Researcher: The target is a MoaF-like domain-containing protein from Ascovirus, possibly just one domain of it. The site lies mostly on strands, with some loop, and the binder is a nanobody.

Target sequence: MTSSIKYPLKSATIQYSTDTFFNLKRVNFNHITINGFCNGKAYTETVQFSYKAISESVFMLWWYEYKTARTVTSVHDITNKRSYVNIFDRNSSVLYHLEGRIDEMDVSYEN

Starting nanobody: EVQLVESGGGLVQPGGSLRLSCTTSTSGLRIYLMGWYRQAPGKQRELVASINRGGRAEYADSMKGRFTISRDNARNTVFLEMNNLTTEDTAVYYCNAVLRDSSGRFSRYWGQGTQVTVSS

Predicted starting complex, target first:
């Protein structure tokens, strides 16, 4: 029954390290804009994403990033304000795992 | 206009201490992170310490126990207390601030740097 639960955040800011942090802003039901820094390098892209509710407060999100050739799977634990992300970089064939905090979130408005 | 103003660098003997400060003017942007990086001649710039809005600090492993970062939220000022300095700490120290606008977009700003020289 968790499949009927919708991902609740309009935006989320996640810090993985001092040099790696992102704001994810929802632009419609299946697109987010990612803005931030990855290892000190600025990055922004609007991507099509999918999600699945694991529980009332834990969500798995996934997307592909064309600018970086990366496949991303991210888990957002809303209650504990944590994020766990796996990034597969197709150019280097390296899988990265990062853990971070959801520092800021905006839960529910359309205006 | 965003400006970062650093102070507190200088010459100190080994075993000595220094306190760096950096004040950020934001022109309405919100500070997300502040911190210190350093660069020795011929080396890449490296993180020393950072601190978020809530006061949670991150330190490079080699700095733990000797350096302390703190902030004054009311004045948008970050401090780096450096103790037990060695010649390996000689570098230009750069203040860094990450600001964000109301839409959540980040921008990163650097100070001009302050020289720290540890020499007997």
């Amino acid at each position: 029954m968790t499949s009927s639960i919708k991902y609740p955040l309009k935006s989320a800011t996640i810090q993985y390290s001092t040099d790696t942090f992102f704001n994810l802003k929802r632009v419609n039901f299946n697109h987010i804009t990612i803005n931030g820094f990855c290892n000190g390098k600025a990055y922004t892209e609007t991507v099509q994403f999918s999600y699945k509710a694991i529980s009332e407060s834990v969500f798995m999100l996934w997307w592909y990033e064309y600018k970086t050739a990366r496949t991303v799977t991210s888990v957002h634990d809303i209650t504990n304000k944590r994020s766990y992300v796996n990034i597969f970089d197709r150019n280097s064939s390296v899988l990265y795992h990062l853990e971070g905090r959801i520092d800021e979130m905006d839960v529910s408005y359309e205006n | 206009e965003v400006q970062l103003v650093e102070s507190g660098g200088g010459l100190v003997q080994p075993g000595g201490s220094l306190r760096l400060s950096c004040t950020t003017s934001t022109s309405g942007l919100r500070i997300y992170l502040m911190g210190w990086y350093r660069q020795a001649p011929g080396k890449q710039r490296e993180l020393v310490a950072s601190i978020n809005r809530g006061g949670r600090a991150e330190y490079a492993d080699s700095m733990k126990g000797r350096f302390t970062i703190s902030r004054d939220n009311a004045r948008n000022t970050v401090f780096l207390e450096m103790n037990n300095l060695t010649t390996e700490d000689t570098a230009v120290y750069y203040c860094n601030a990450v600001l964000r606008d109301s839409s959540g977009r980040f921008s990163r700003y650097w100070g001009q740097g302050t020289q720290v020289t540890v020499s007997s």

Modeller: All structures and binding effects here are inferred by computation, not observed. Numbering runs sequentially along each chain, without an antibody scheme. Each variant is built on and compared with the reference, the best design so far.

Researcher: Would mutating the nanobody's tyrosine 32 to proline give me a better binder?

Modeller: No, a far worse one is predicted. In CDR1, Tyr32 lies against target Thr13, Phe21 and Asp103 and hydrogen bonds to Asp103. Proline lacks the aromatic ring and hydroxyl and constrains the backbone, which may be why no reliable binding arrangement emerges.

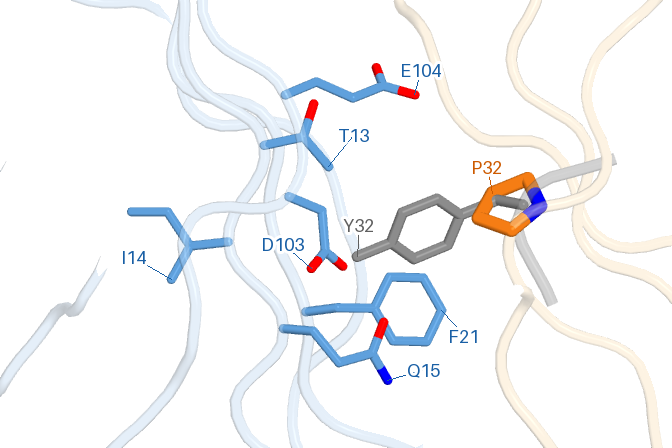
Tyrosine 32 (gray) to proline (orange), with target residues including Thr13, Phe21 and Asp103 in blue. Each close-up shows one of several predicted models, with close polar atoms joined by dashes; the text follows the consensus of the predictions, so the two can differ.

Researcher: Is arginine 105 to threonine a downgrade?

Modeller: No, it is modelled as a lateral move, so the reference stays. Both side chains at this CDR3 position rest against target Asn35, suggesting that the contact needs neither arginine's length nor its charge.

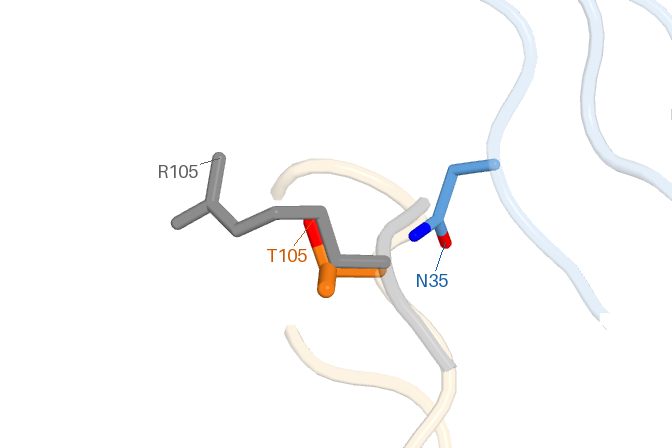
Arginine 105 to threonine, with target Asn35.

Researcher: What does serine 50 to alanine do to the strength of the complex?

Modeller: Nothing notable is predicted, and serine stays. Alanine still touches target Thr18 from CDR2 but gives up the hydrogen bond to it. Binder Leu33 and Leu47 also lose contact with target Gln15 and Thr18, respectively. The serine hydroxyl seems to add little, perhaps because water is an equally good partner.

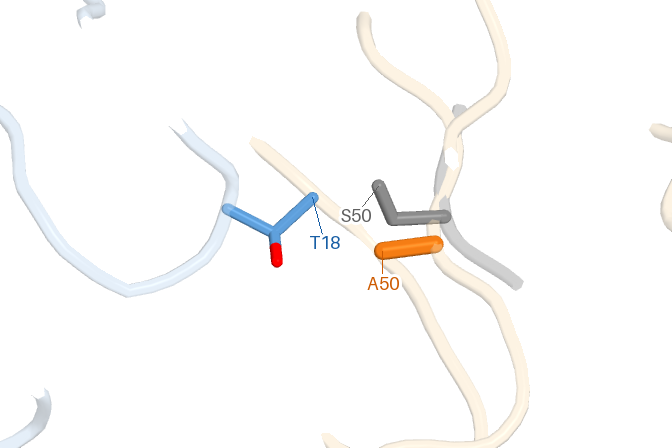
Serine 50 to alanine, with target Thr18.

Researcher: Gain, loss or no change from phenylalanine 106 to alanine?

Modeller: A large predicted loss. Phe106 in CDR3 nestles among target Thr13, Phe21, Phe22, Asn23, Gly36 and Phe37, with a backbone hydrogen bond to Asn35. The variant cannot be placed with confidence. A methyl group probably covers too little of this aromatic patch.

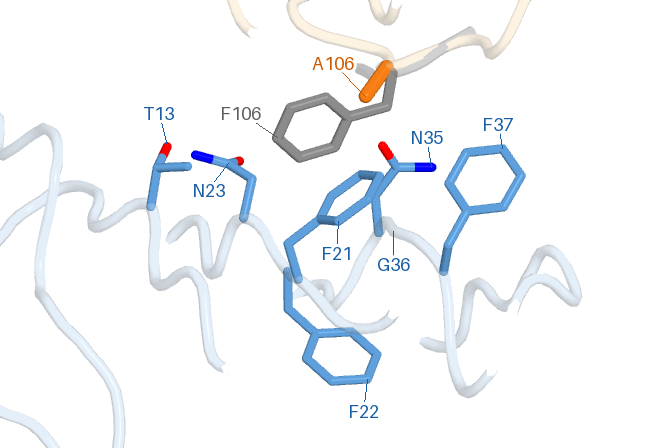
Phenylalanine 106 to alanine, overlaid on the earlier design's pose, with target residues including Phe21, Phe22 and Phe37.

Researcher: Will arginine 30 to leucine let the binder engage more strongly?

Modeller: Yes, more strongly by prediction, and this becomes the reference. Arg30 in CDR1 forms a salt bridge with target Glu104, which leucine only grazes. Binder Arg56 gains a salt bridge to target Asp103, while CDR3 loses hydrogen bonds to target Thr13 and Asn35 and a contact with Phe37. These mixed changes do not clearly explain the gain.

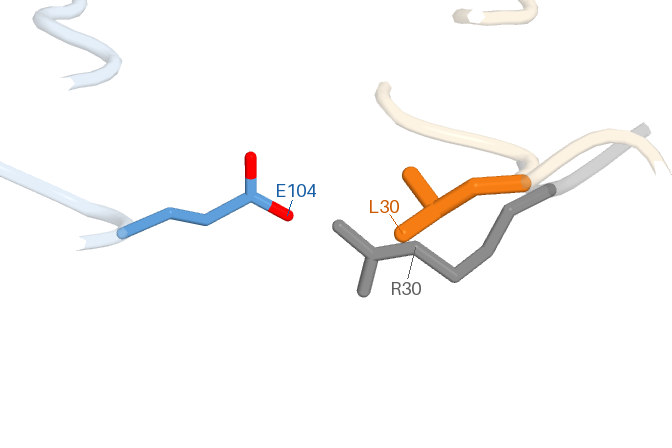
Arginine 30 to leucine, with target Glu104.

Researcher: How does arginine 56 to asparagine alter recognition of the target?

Modeller: Predicted recognition is essentially unchanged, so arginine stays. From CDR2, Arg56 hydrogen bonds to target Gln15 and pairs with Asp103, but also presses against the target's positively charged Arg101. Asparagine merely brushes Arg101. Losing attraction and repulsion together may roughly cancel out.

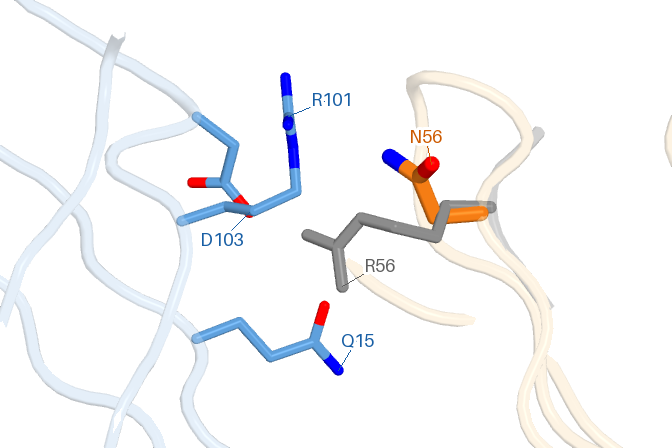
Arginine 56 to asparagine, with target Gln15, Arg101 and Asp103.

Researcher: Would ordering arginine 100 to methionine give me a better binder than I have now?

Modeller: Yes, a better one is expected, and Met100 joins Leu30 in the reference. This CDR3 position trades a salt bridge with target Glu104 for packing against Asn23, and binder Arg53 now pairs with Glu104. Hydrogen bonds also shift: binder Ser103 and Arg108 gain them, while Ser50, Asn52 and Glu58 lose them. Flexible, uncharged methionine may help by adding packing while another arginine serves the acid.

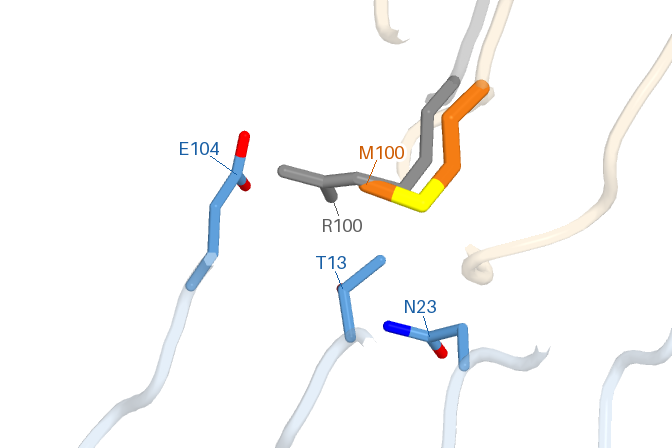
Arginine 100 to methionine, with target Thr13, Asn23 and Glu104.

Researcher: Should leucine 33 to proline be considered a downgrade?

Modeller: Yes, a predicted downgrade. Leu33 in CDR1 sits against target Gln15 and Phe21, whereas proline meets Thr18 and Phe21. Neighbouring Tyr32 loses its hold on target Asp103, so proline may distort the loop. New contacts from binder Glu58 and Val98 apparently do not compensate.

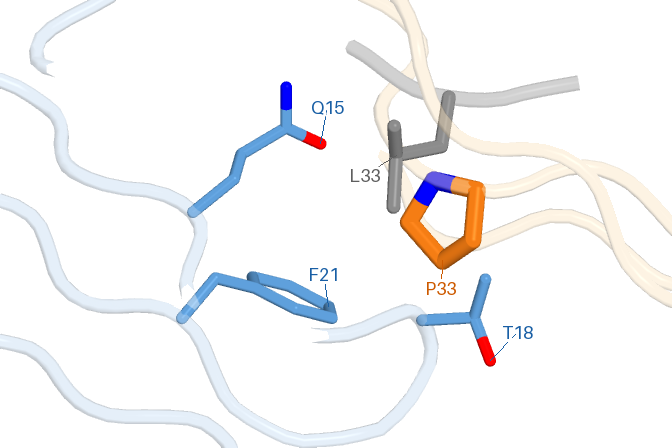
Leucine 33 to proline, with target Gln15, Thr18 and Phe21.

Researcher: What does leucine 33 to asparagine do to the strength of the complex?

Modeller: It weakens the modelled complex. Asparagine is close to leucine in size but polar, and it only skims target Gln15, Thr18 and Phe21. Among other shifts, binder Arg108 loses its salt bridge to target Asp19. An amide is probably a poorer partner for the Phe21 ring.

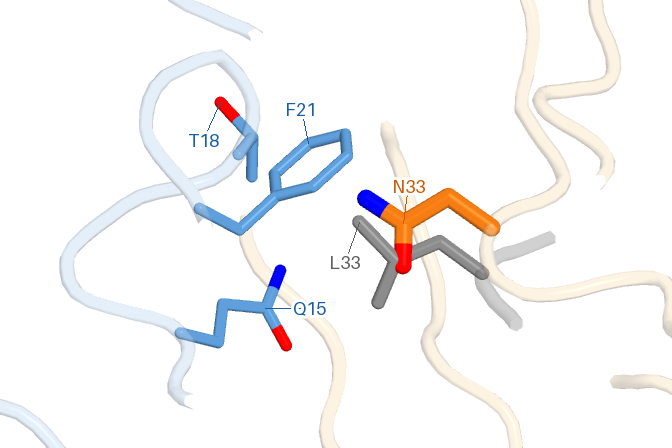
Leucine 33 to asparagine, with target Gln15, Thr18 and Phe21.

Researcher: Gain, loss or no change from leucine 33 to tyrosine?

Modeller: A computed loss, so leucine stays. Tyrosine reaches target Thr18 and Phe21 but, like proline and asparagine, lacks leucine's close fit against Gln15. That suggests shape matters here, and touching Phe21 is not enough.

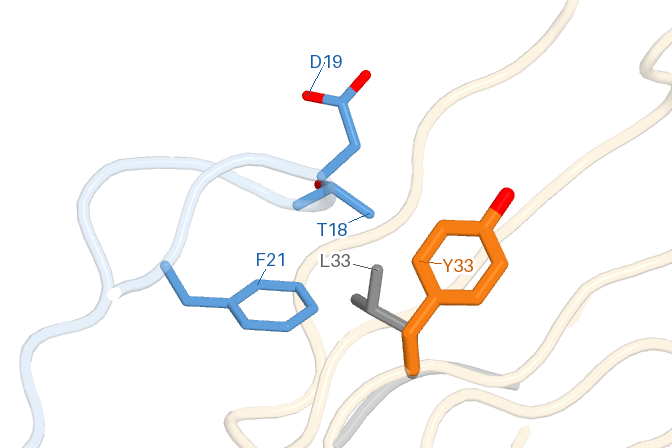
Leucine 33 to tyrosine, with the old binder overlaid on the new pose beside target Thr18, Asp19 and Phe21.

Researcher: Will asparagine 52 to glycine let the binder engage more strongly?

Modeller: No, about as strongly in the prediction, and the reference holds. Asn52 in CDR2 hydrogen bonds to target Asp103, while glycine makes no lasting contact. The bond may be dispensable because Asp103 has other partners, including binder Tyr32.

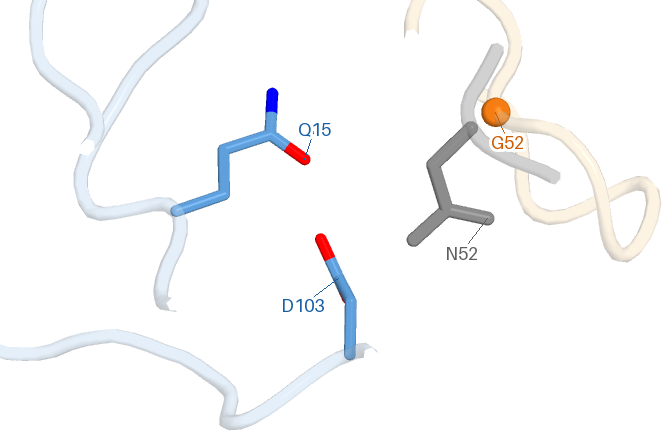
Asparagine 52 to glycine, with target Gln15 and Asp103.

Researcher: How does tyrosine 32 to glycine alter recognition?

Modeller: Predicted recognition worsens sharply, leaving no trustworthy pose. Glycine has no side chain to cover target Thr13 and Phe21 or bond to Asp103. Since flexible glycine and rigid proline fare alike, the missing tyrosine side chain is the likely common cause.

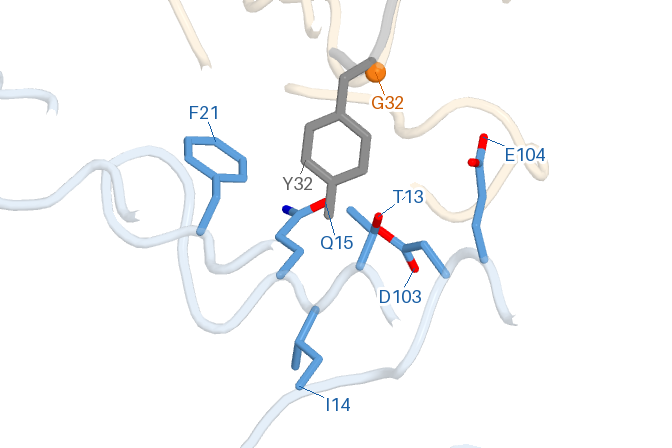
Tyrosine 32 to glycine, with target residues including Thr13, Phe21 and Asp103.

Researcher: Would glutamate 58 to isoleucine give me a better binder?

Modeller: Yes, a better one is predicted, and the reference now carries Ile58 too. In the preceding reference, Glu58 in CDR2 hardly reaches target Thr18, whereas isoleucine settles against it. A branched hydrocarbon plausibly suits threonine's methyl group and avoids the cost of drawing a charge out of water.

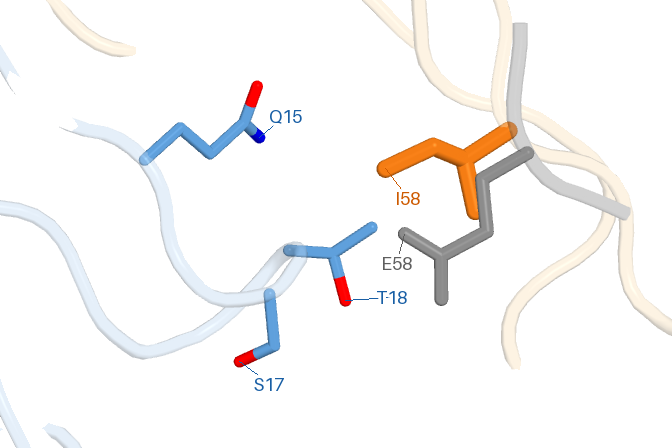
Glutamate 58 to isoleucine, with target Gln15, Ser17 and Thr18.

Researcher: Is isoleucine 58 to tyrosine a downgrade from that reference?

Modeller: Yes, a modelled downgrade. Tyrosine also contacts target Thr18, but binder Arg108 loses its hydrogen bond to that residue's backbone and its salt bridge to target Asp19. The larger ring may unsettle the fit around this target loop, despite new contacts from binder Asn52 and Arg105.

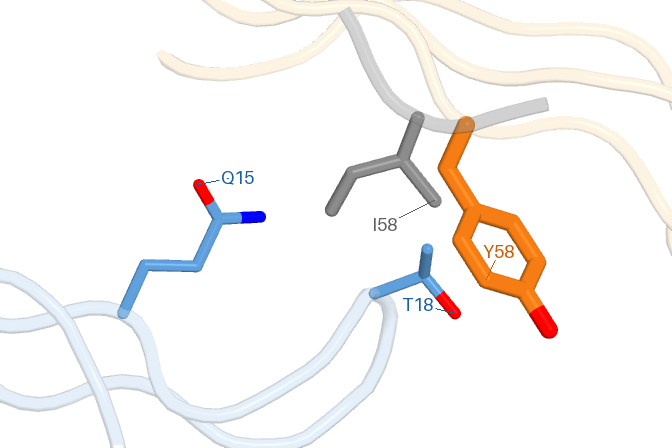
Isoleucine 58 to tyrosine, with target Gln15 and Thr18.

Researcher: What does tyrosine 32 to serine do to the strength of the complex?

Modeller: It is predicted to weaken it greatly. Serine keeps a hydroxyl but makes no stable target contact. It is probably too short to reach target Asp103, and it has no ring to lay over Thr13 and Phe21.

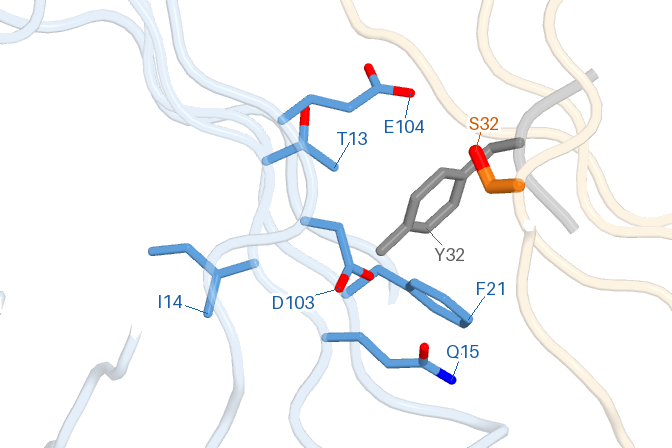
Tyrosine 32 to serine, with target residues including Thr13, Phe21 and Asp103.

Researcher: Gain, loss or no change from tyrosine 32 to methionine?

Modeller: A predicted loss, though milder than with proline, glycine or serine. Methionine lightly touches target Thr13, Phe21, Asp103 and Glu104, without the hydrogen bond to Asp103. Its nonpolar bulk may partly stand in for the ring.

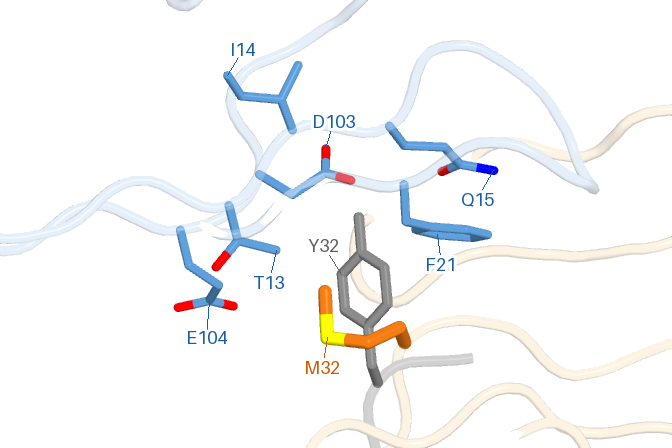
Tyrosine 32 to methionine, with target residues including Thr13, Phe21, Asp103 and Glu104.

Researcher: Which design comes out best overall?

Modeller: The one combining arginine 30 to leucine, arginine 100 to methionine and glutamate 58 to isoleucine. It is predicted to be far better than the start, with a confidently modelled interface.

Final sequence: EVQLVESGGGLVQPGGSLRLSCTTSTSGLLIYLMGWYRQAPGKQRELVASINRGGRAIYADSMKGRFTISRDNARNTVFLEMNNLTTEDTAVYYCNAVLMDSSGRFSRYWGQGTQVTVSS

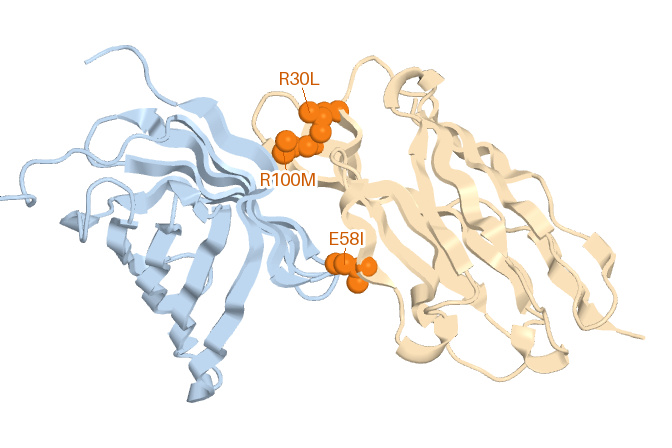
The whole final complex, with the target pale blue, the binder pale orange and side chains that differ from the start as orange spheres.

Researcher: What does this target want from a binder?

Modeller: The predictions favor aromatic and nonpolar side chains around target Phe21. On the binder, that means Phe106 on the aromatic patch, Tyr32 with its ring and its hydrogen bond to target Asp103, and Leu33 fitted against target Gln15 and Phe21. They also favor isoleucine at binder position 58 against target Thr18, and leucine at 30 and methionine at 100 over arginine.

Binder Arg53 and Arg108 pair with target Glu104 and Asp19, respectively, though no variant tests them directly. Binder positions 50, 52, 56 and 105 each tolerate the one mutation tried, so a modelled polar bond need not add strength. The predictions argue against shrinking Tyr32 or Phe106, putting proline, asparagine or tyrosine at 33, or placing tyrosine at 58.